The binder covers a mostly helical surface of an HTH cro/C1-type domain-containing protein, where leucines, alanines and a phenylalanine lie among charged side chains. Every structure and outcome here comes from computation, and no statement about binding rests on an experiment.

Target sequence: MQNGRMHNRIALFRNDRNVSRRELAEAVGVNPQTIGYLERGDYNPSLELGLKIAAYFDVPVDLIFSLAPFPSLTDALRRAGDA

Starting nanobody (VHH), numbered sequentially along the chain: EVQLVESGGGLVQPGRSLTLSCAASGFTISVNLLGWYRQAPGKQRELVAAIILGVTYYADSVKGRFTISRDNAKNSIYLQMNSLRPEDTALYYCAIADPEDLRTLGVDTYNYWGQGTQVTVSS

Backbone model:
Amino acid sequence: MQNGRMHNRIALFRNDRNVSRRELAEAVGVNPQTIGYLERGDYNPSLELGLKIAAYFDVPVDLIFSLAPFPSLTDALRRAGDA
Amino acid sequence: EVQLVESGGGLVQPGRSLTLSCAASGFTISVNLLGWYRQAPGKQRELVAAIILGVTYYADSVKGRFTISRDNAKNSIYLQMNSLRPEDTALYYCAIADPEDLRTLGVDTYNYWGQGTQVTVSS
């Protein structure tokens, strides 16, 4: 049985908003390497850190972190068109 | 109150270009699924292009000719249509989904629709 790893869209949101790892790290009180580790899924953030990151992007936390894999954005766009 | 207003449609000759605009008011575009749809007479509405978080989708019939983009400073969505063909003639609608609906990304994903702008391509 596989240990659960959190999935995240930190890099997607950061790049979409043209925000560097340094900028995000400063806003949420960690060093930039921590952002890099989180983006790669090297470990799970604390609940508090996850909430701070979501608040930084002004999105609900479950749009940026999930216990299940996120749906492919390309496939989701295709499905939205088929409806 | 949320409103979407399309503009930029018109009558053009084949091979020409048009840029459609969709201006949003009543909310600020942020993390939204954004789409352009079209409906030709006697046909079903079809997705032309969509974008979320920089990821784009294009219908096969428009790939390489149409480009979707957004301008957050103007709270607007664009569709650049190049090399227009008579088959592109349709009423074009913009559509926007709330971020909360991105969890499912299913049927009735889009919450807001414009009234549409007519594009007619003929000799």

At the start, the binder's CDR1 touches target Phe13, Val59 and Leu77, while CDR2 covers target Leu12, Phe13, Asp16, Leu73, Leu77 and Arg78. CDR3 reaches target Asp62, Ala76 and Ala83, and the framework meets target Asp16, Ala80 and Gly81. Each trial mutates the working design, meaning the best so far, and is compared with it.

Trial 1, T56L+R103H, ranks about the same, so the working design stays. In CDR3, Arg103 forms a salt bridge with target Asp62, whereas histidine simply rests against Asp62 and Leu63. CDR2 position 56 has little contact either way. The bridge seems replaceable, at least in this pairing.

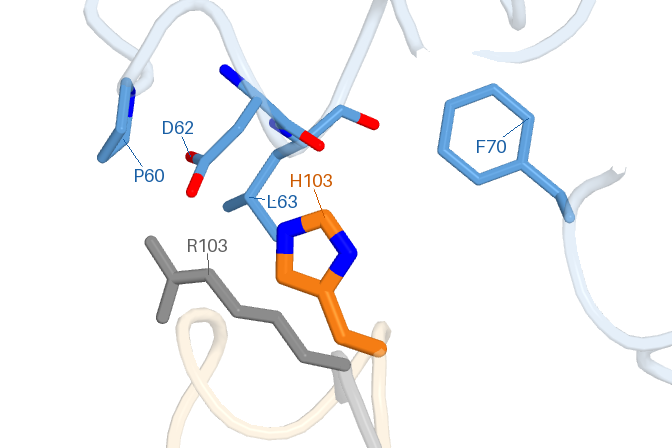
R103H near target Asp62 and Leu63, with the old side chain gray, the new one orange and target residues blue. Each close-up shows one of several predicted models, with close polar atoms joined by dashes; the text goes by what most predictions agree on, which may be fewer bonds.

Trial 2, L105W+Y110I, ranks worse. Of these CDR3 residues, Leu105 lies against target Ala76 and Tyr110 grazes target Ala80. The variant cannot be placed reliably, so crowding by tryptophan is only a guess.

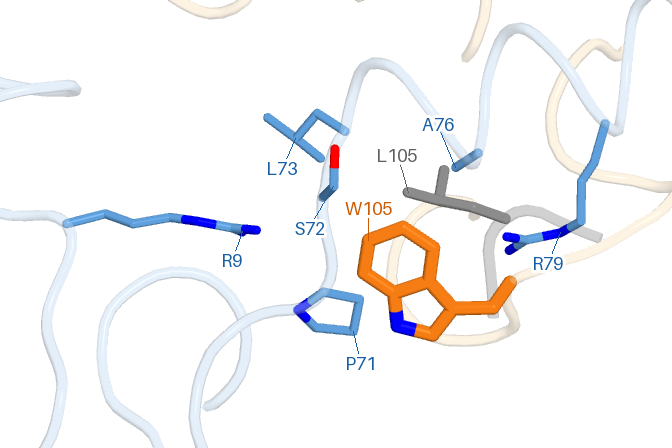
L105W beside target Pro71, Leu73, Ala76 and Arg79.

With L53R+P99A in trial 3, the modelled interaction gets weaker. CDR2's Leu53 nestles among target Leu12, Phe13, Asp16 and Leu73, while CDR3's Pro99 only brushes target Leu63. No dependable pose emerges, but arginine's charge plausibly suits that largely greasy patch poorly.

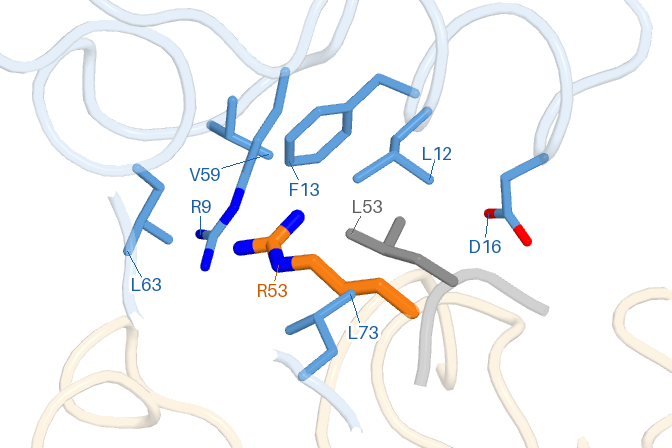
L53R laid onto the earlier design's pose, among target Leu12, Phe13, Asp16 and Leu73.

Trial 4, V31L+V55L, leaves the ranking essentially level and is not kept. Leu31 in CDR1 touches target Phe13 and Val59 just as valine does. Leu55 in CDR2 keeps target Leu73 and adds Leu12, while binder Tyr57 loses target Arg78. Both sites appear to tolerate a slightly larger aliphatic side chain.

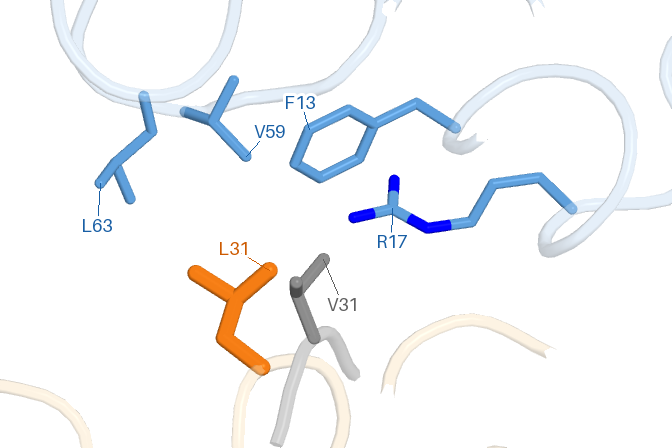
V31L next to target Phe13 and Val59.

Trial 5, L53S+T109E, ranks far worse. The variant has no trustworthy pose to inspect. Since CDR3's Thr109 has no lasting contact to lose, the likelier cause is that a small, polar serine cannot replace Leu53 against target Leu12, Phe13 and Leu73.

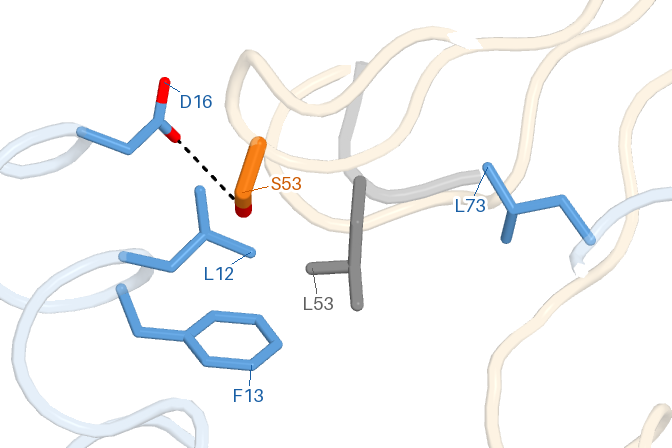
L53S with target Leu12, Phe13, Asp16 and Leu73.

Trial 6, L105G+G106S, ranks better and becomes the working design. CDR3 trades leucine's contact with target Ala76 for a hydrogen bond from the Gly105 backbone to target Arg79, and binder Val107 gains target Ala80. Position 106 makes no steady contact before or after. Moving the glycine may let the loop settle differently, though the two mutations cannot be separated.

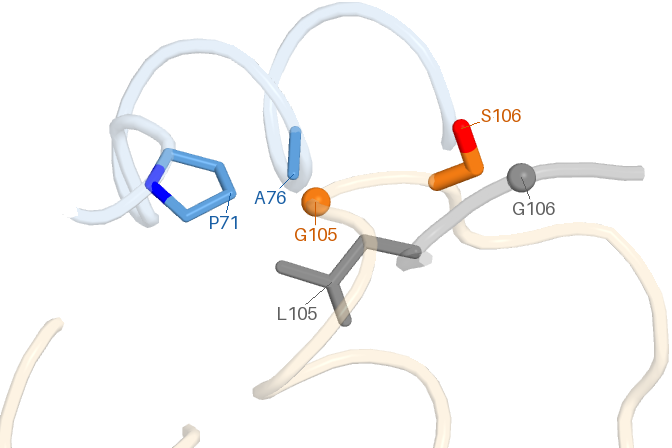
L105G+G106S near target Pro71 and Ala76.

In trial 7, V31D+T104L makes the modelled interaction much weaker. Binder Val31 sits against target Phe13, and CDR3's Thr104 skims target Pro71. The variant's placement is uncertain, but a carboxylate beside an aromatic ring is a reasonable suspect, since shielding a charge from water is costly.

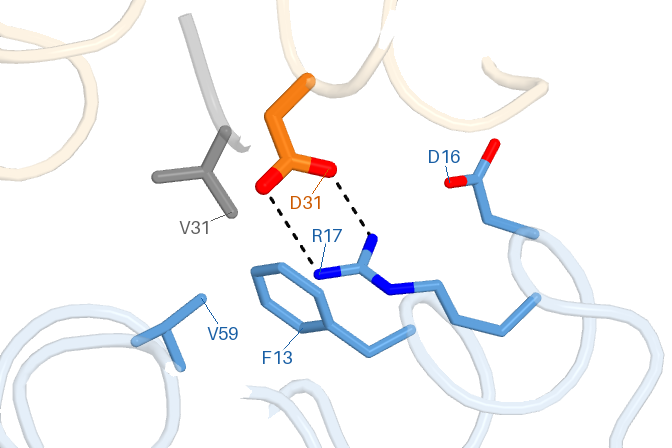
V31D among target Phe13, Asp16, Arg17 and Val59.

Trial 8, L102P+R103W, ranks worse. CDR3's Leu102 lies against target Arg9 and Leu63 and hydrogen-bonds to Arg9 through its backbone, while proline manages only a light touch on target Ala76. Trp103 reaches target Arg9, Leu63 and Leu73 but gives up the Asp62 salt bridge. The new packing apparently fails to repay these losses.

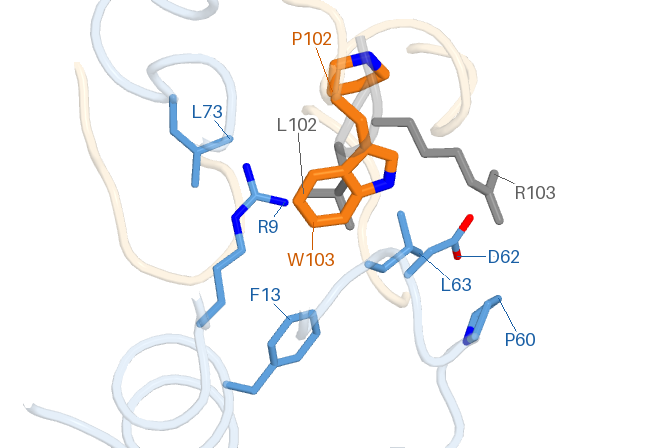
L102P+R103W with target Arg9, Asp62, Leu63 and Leu73.

Trial 9, Y57K+D101V, ranks far better, and both mutations carry forward. Lys57 in CDR2 lies along target Leu77 and Arg78, as tyrosine does. In CDR3, Asp101 has no stable contact, and valine just reaches target Ala76. These small differences do not explain so large a gain.

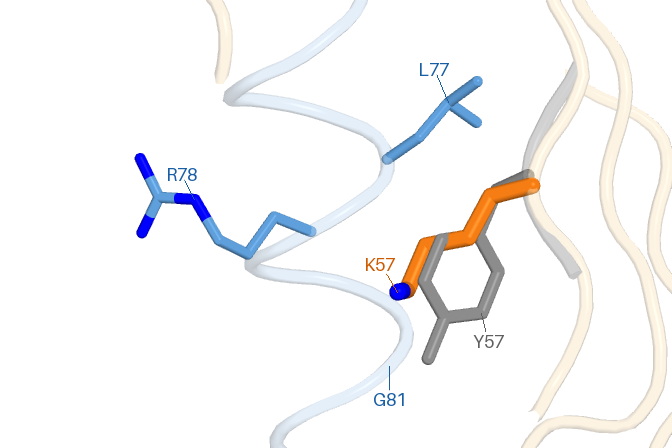
Y57K beside target Leu77, Arg78 and Gly81.

With L33D+V55D in trial 10, the modelled interaction gets far weaker. Leu33 in CDR1 and Val55 in CDR2 both touch target Leu77, and Val55 also meets target Leu73. No reliable pose results, probably because two negative charges now face a hydrophobic stretch of helix.

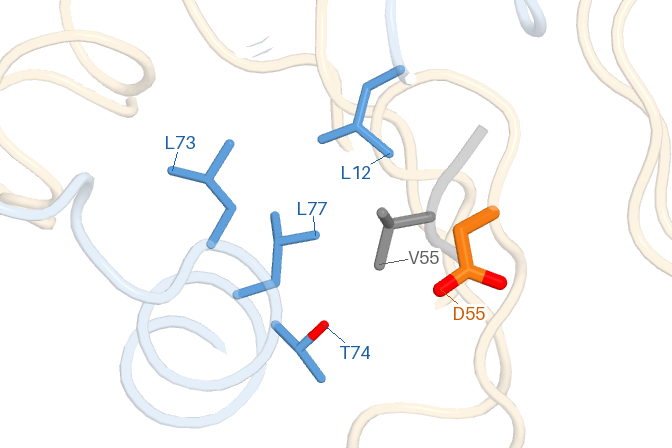
V55D near target Leu12, Leu73, Thr74 and Leu77.

In trial 11, V31I+Y110M makes the modelled interaction stronger, giving a new working design. Ile31 keeps target Phe13 but drops Val59, and position 110 shifts its glancing contact from target Ala80 to Ala83. Elsewhere, binder Leu33 gains target Ala76 and Ala80, and binder Val107 gains target Arg79, although binder Leu102 loses target Leu73. The benefit may therefore be indirect, through a closer fit along that helix.

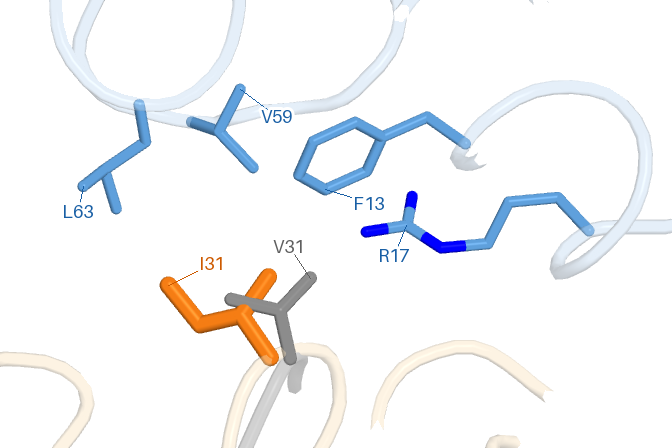
V31I with target Phe13, Arg17, Val59 and Leu63.

Trial 12, S30P+D108R, ranks far worse. CDR1's Ser30 only brushes target Asp16 and Arg17, and proline loses even that, while CDR3 position 108 grazes target Ala83 either way. Yet the binder shifts, pulling its Leu33 off target Ala76, Leu77 and Ala80. Either a stiffer backbone or the charge reversal could be responsible.

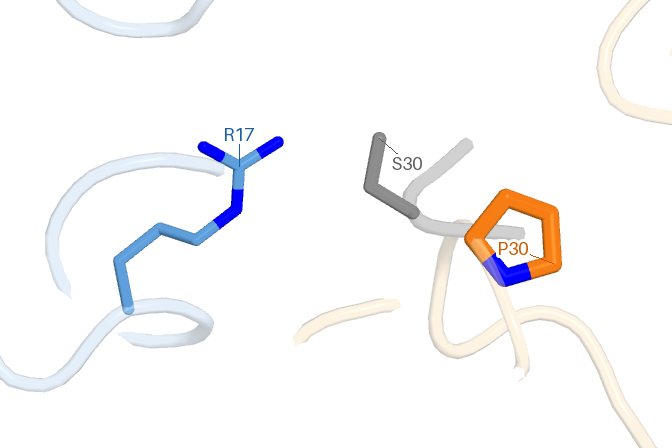
S30P next to target Arg17.

Trial 13, I52W+R103I, ranks far worse too. CDR2's Ile52 rests on target Leu73 and Leu77, whereas tryptophan meets target Arg9, Leu12, Phe13 and Leu63 in a shifted pose. Ile103 touches target Asp62 without a salt bridge, and framework Tyr37 loses its hydrogen bond to the target Ala80 backbone. The bulky ring may fit only by displacing the binder.

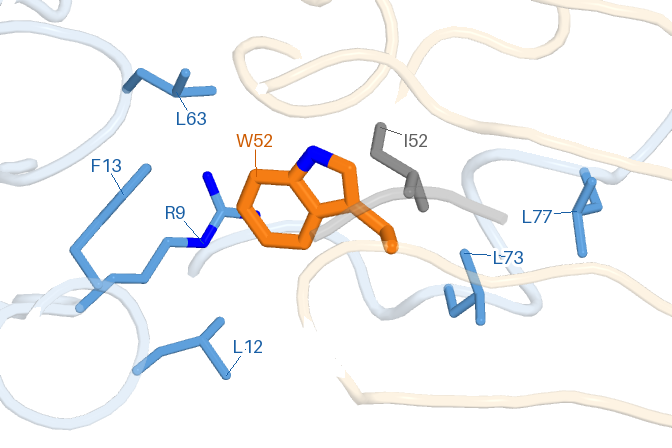
I52W amid target Arg9, Leu12, Phe13, Leu63, Leu73 and Leu77.

For L33I+L102Y, trial 14, the modelled interaction gets much weaker. Ile33 keeps target Leu77 but exchanges Ala76 and Ala80 for Leu73. Tyr102 retains leucine's contacts and also reaches target Leu73. The pose moves, and framework Leu47 leaves target Ala80 and Gly81. Side-chain shape may matter here, though either mutation could cause the shift.

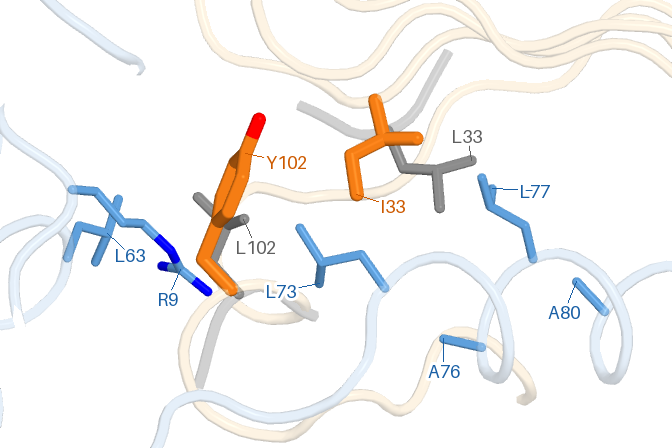
L33I+L102Y with target Arg9, Leu63, Leu73, Ala76, Leu77 and Ala80.

Trial 15, S30D+L33D, ranks far worse. There is no credible pose for this CDR1 pair. Ser30 is peripheral, but Leu33 covers target Ala76, Leu77 and Ala80, whose side chains offer aspartate no polar partner. Together with trial 10, this suggests that position 33 should stay nonpolar.

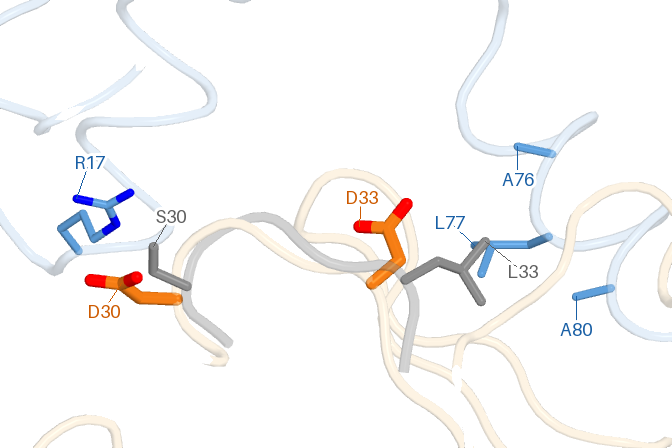
S30D+L33D laid onto the earlier design's pose, near target Arg17, Ala76, Leu77 and Ala80.

In trial 16, L53S+V107Y greatly weakens the modelled interaction. Ser53 scarcely reaches target Leu12 and Leu73 and loses Phe13 and Asp16, while neighbouring Gly54 loses its backbone hydrogen bond to target Asp16. In CDR3, Tyr107 holds target Arg79 but not Ala80. As in trial 5, removing leucine's bulk is the probable main cost.

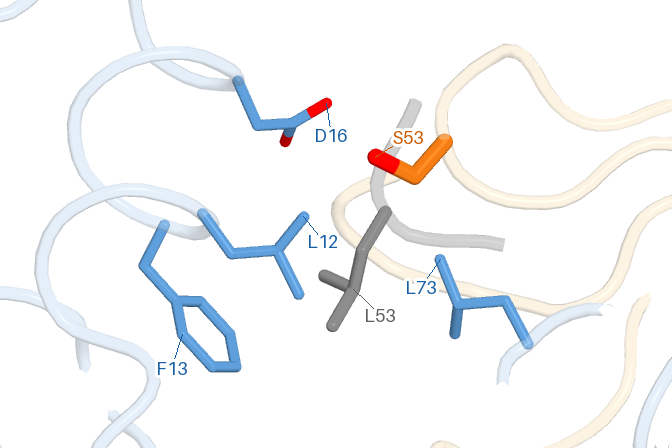
L53S beside target Leu12, Phe13, Asp16 and Leu73.

Trial 17, V55Y+V107E, ranks worse. Tyr55 trades target Leu77 for Leu12, Leu73 and Thr74, and Glu107 abandons valine's contacts with target Arg79 and Ala80. Binder Leu33 and Leu53 also lose some packing, so tyrosine's wider reach seems insufficient to compensate.

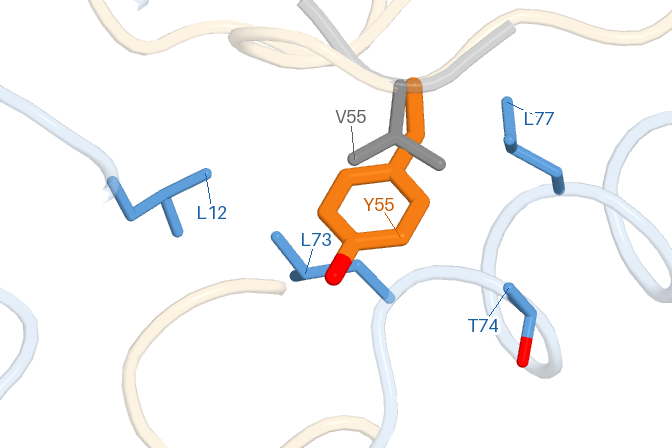
V55Y among target Leu12, Leu73, Thr74 and Leu77.

The best design overall comes from trial 11. It carries V31I+Y57K+D101V+L105G+G106S+Y110M, ranks far better than the start and has a confidently predicted interface.

Final sequence: EVQLVESGGGLVQPGRSLTLSCAASGFTISINLLGWYRQAPGKQRELVAAIILGVTKYADSVKGRFTISRDNAKNSIYLQMNSLRPEDTALYYCAIADPEVLRTGSVDTMNYWGQGTQVTVSS

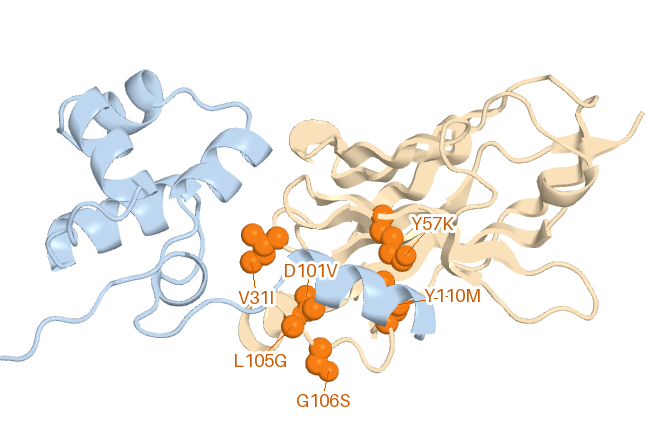
The whole final complex, with the target pale blue, the binder pale orange and side chains that differ from the start as orange spheres.

Against this target, the predictions favor an aliphatic core, although paired mutations make each single-position preference an inference. Binder Leu53 covers target Leu12, Phe13 and Leu73, and binder Leu33 covers target Ala76, Leu77 and Ala80. They are supported by isoleucine at binder position 52, valine or leucine at 55, and isoleucine, valine or leucine at 31.

Around that core, the models favor binder Lys57 along target Leu77 and Arg78, together with Val101. In CDR3, they favor Leu102 at target Arg9, Gly105 (with Ser106) at target Arg79, Val107 at target Ala80, and Arg103 at target Asp62, where histidine also appears tolerable. Framework Tyr37 and Leu47 hold target Ala80, and framework Arg70 pairs with target Asp16.

The predictions argue against charges at binder positions 31, 33, 53, 55 and 107, serine at 53, proline at 30 or 102, and large aromatics at 52, 102 or 105. Above all, they favor preserving the packing of binder Leu33 and Leu53 over adding contacts that move the pose.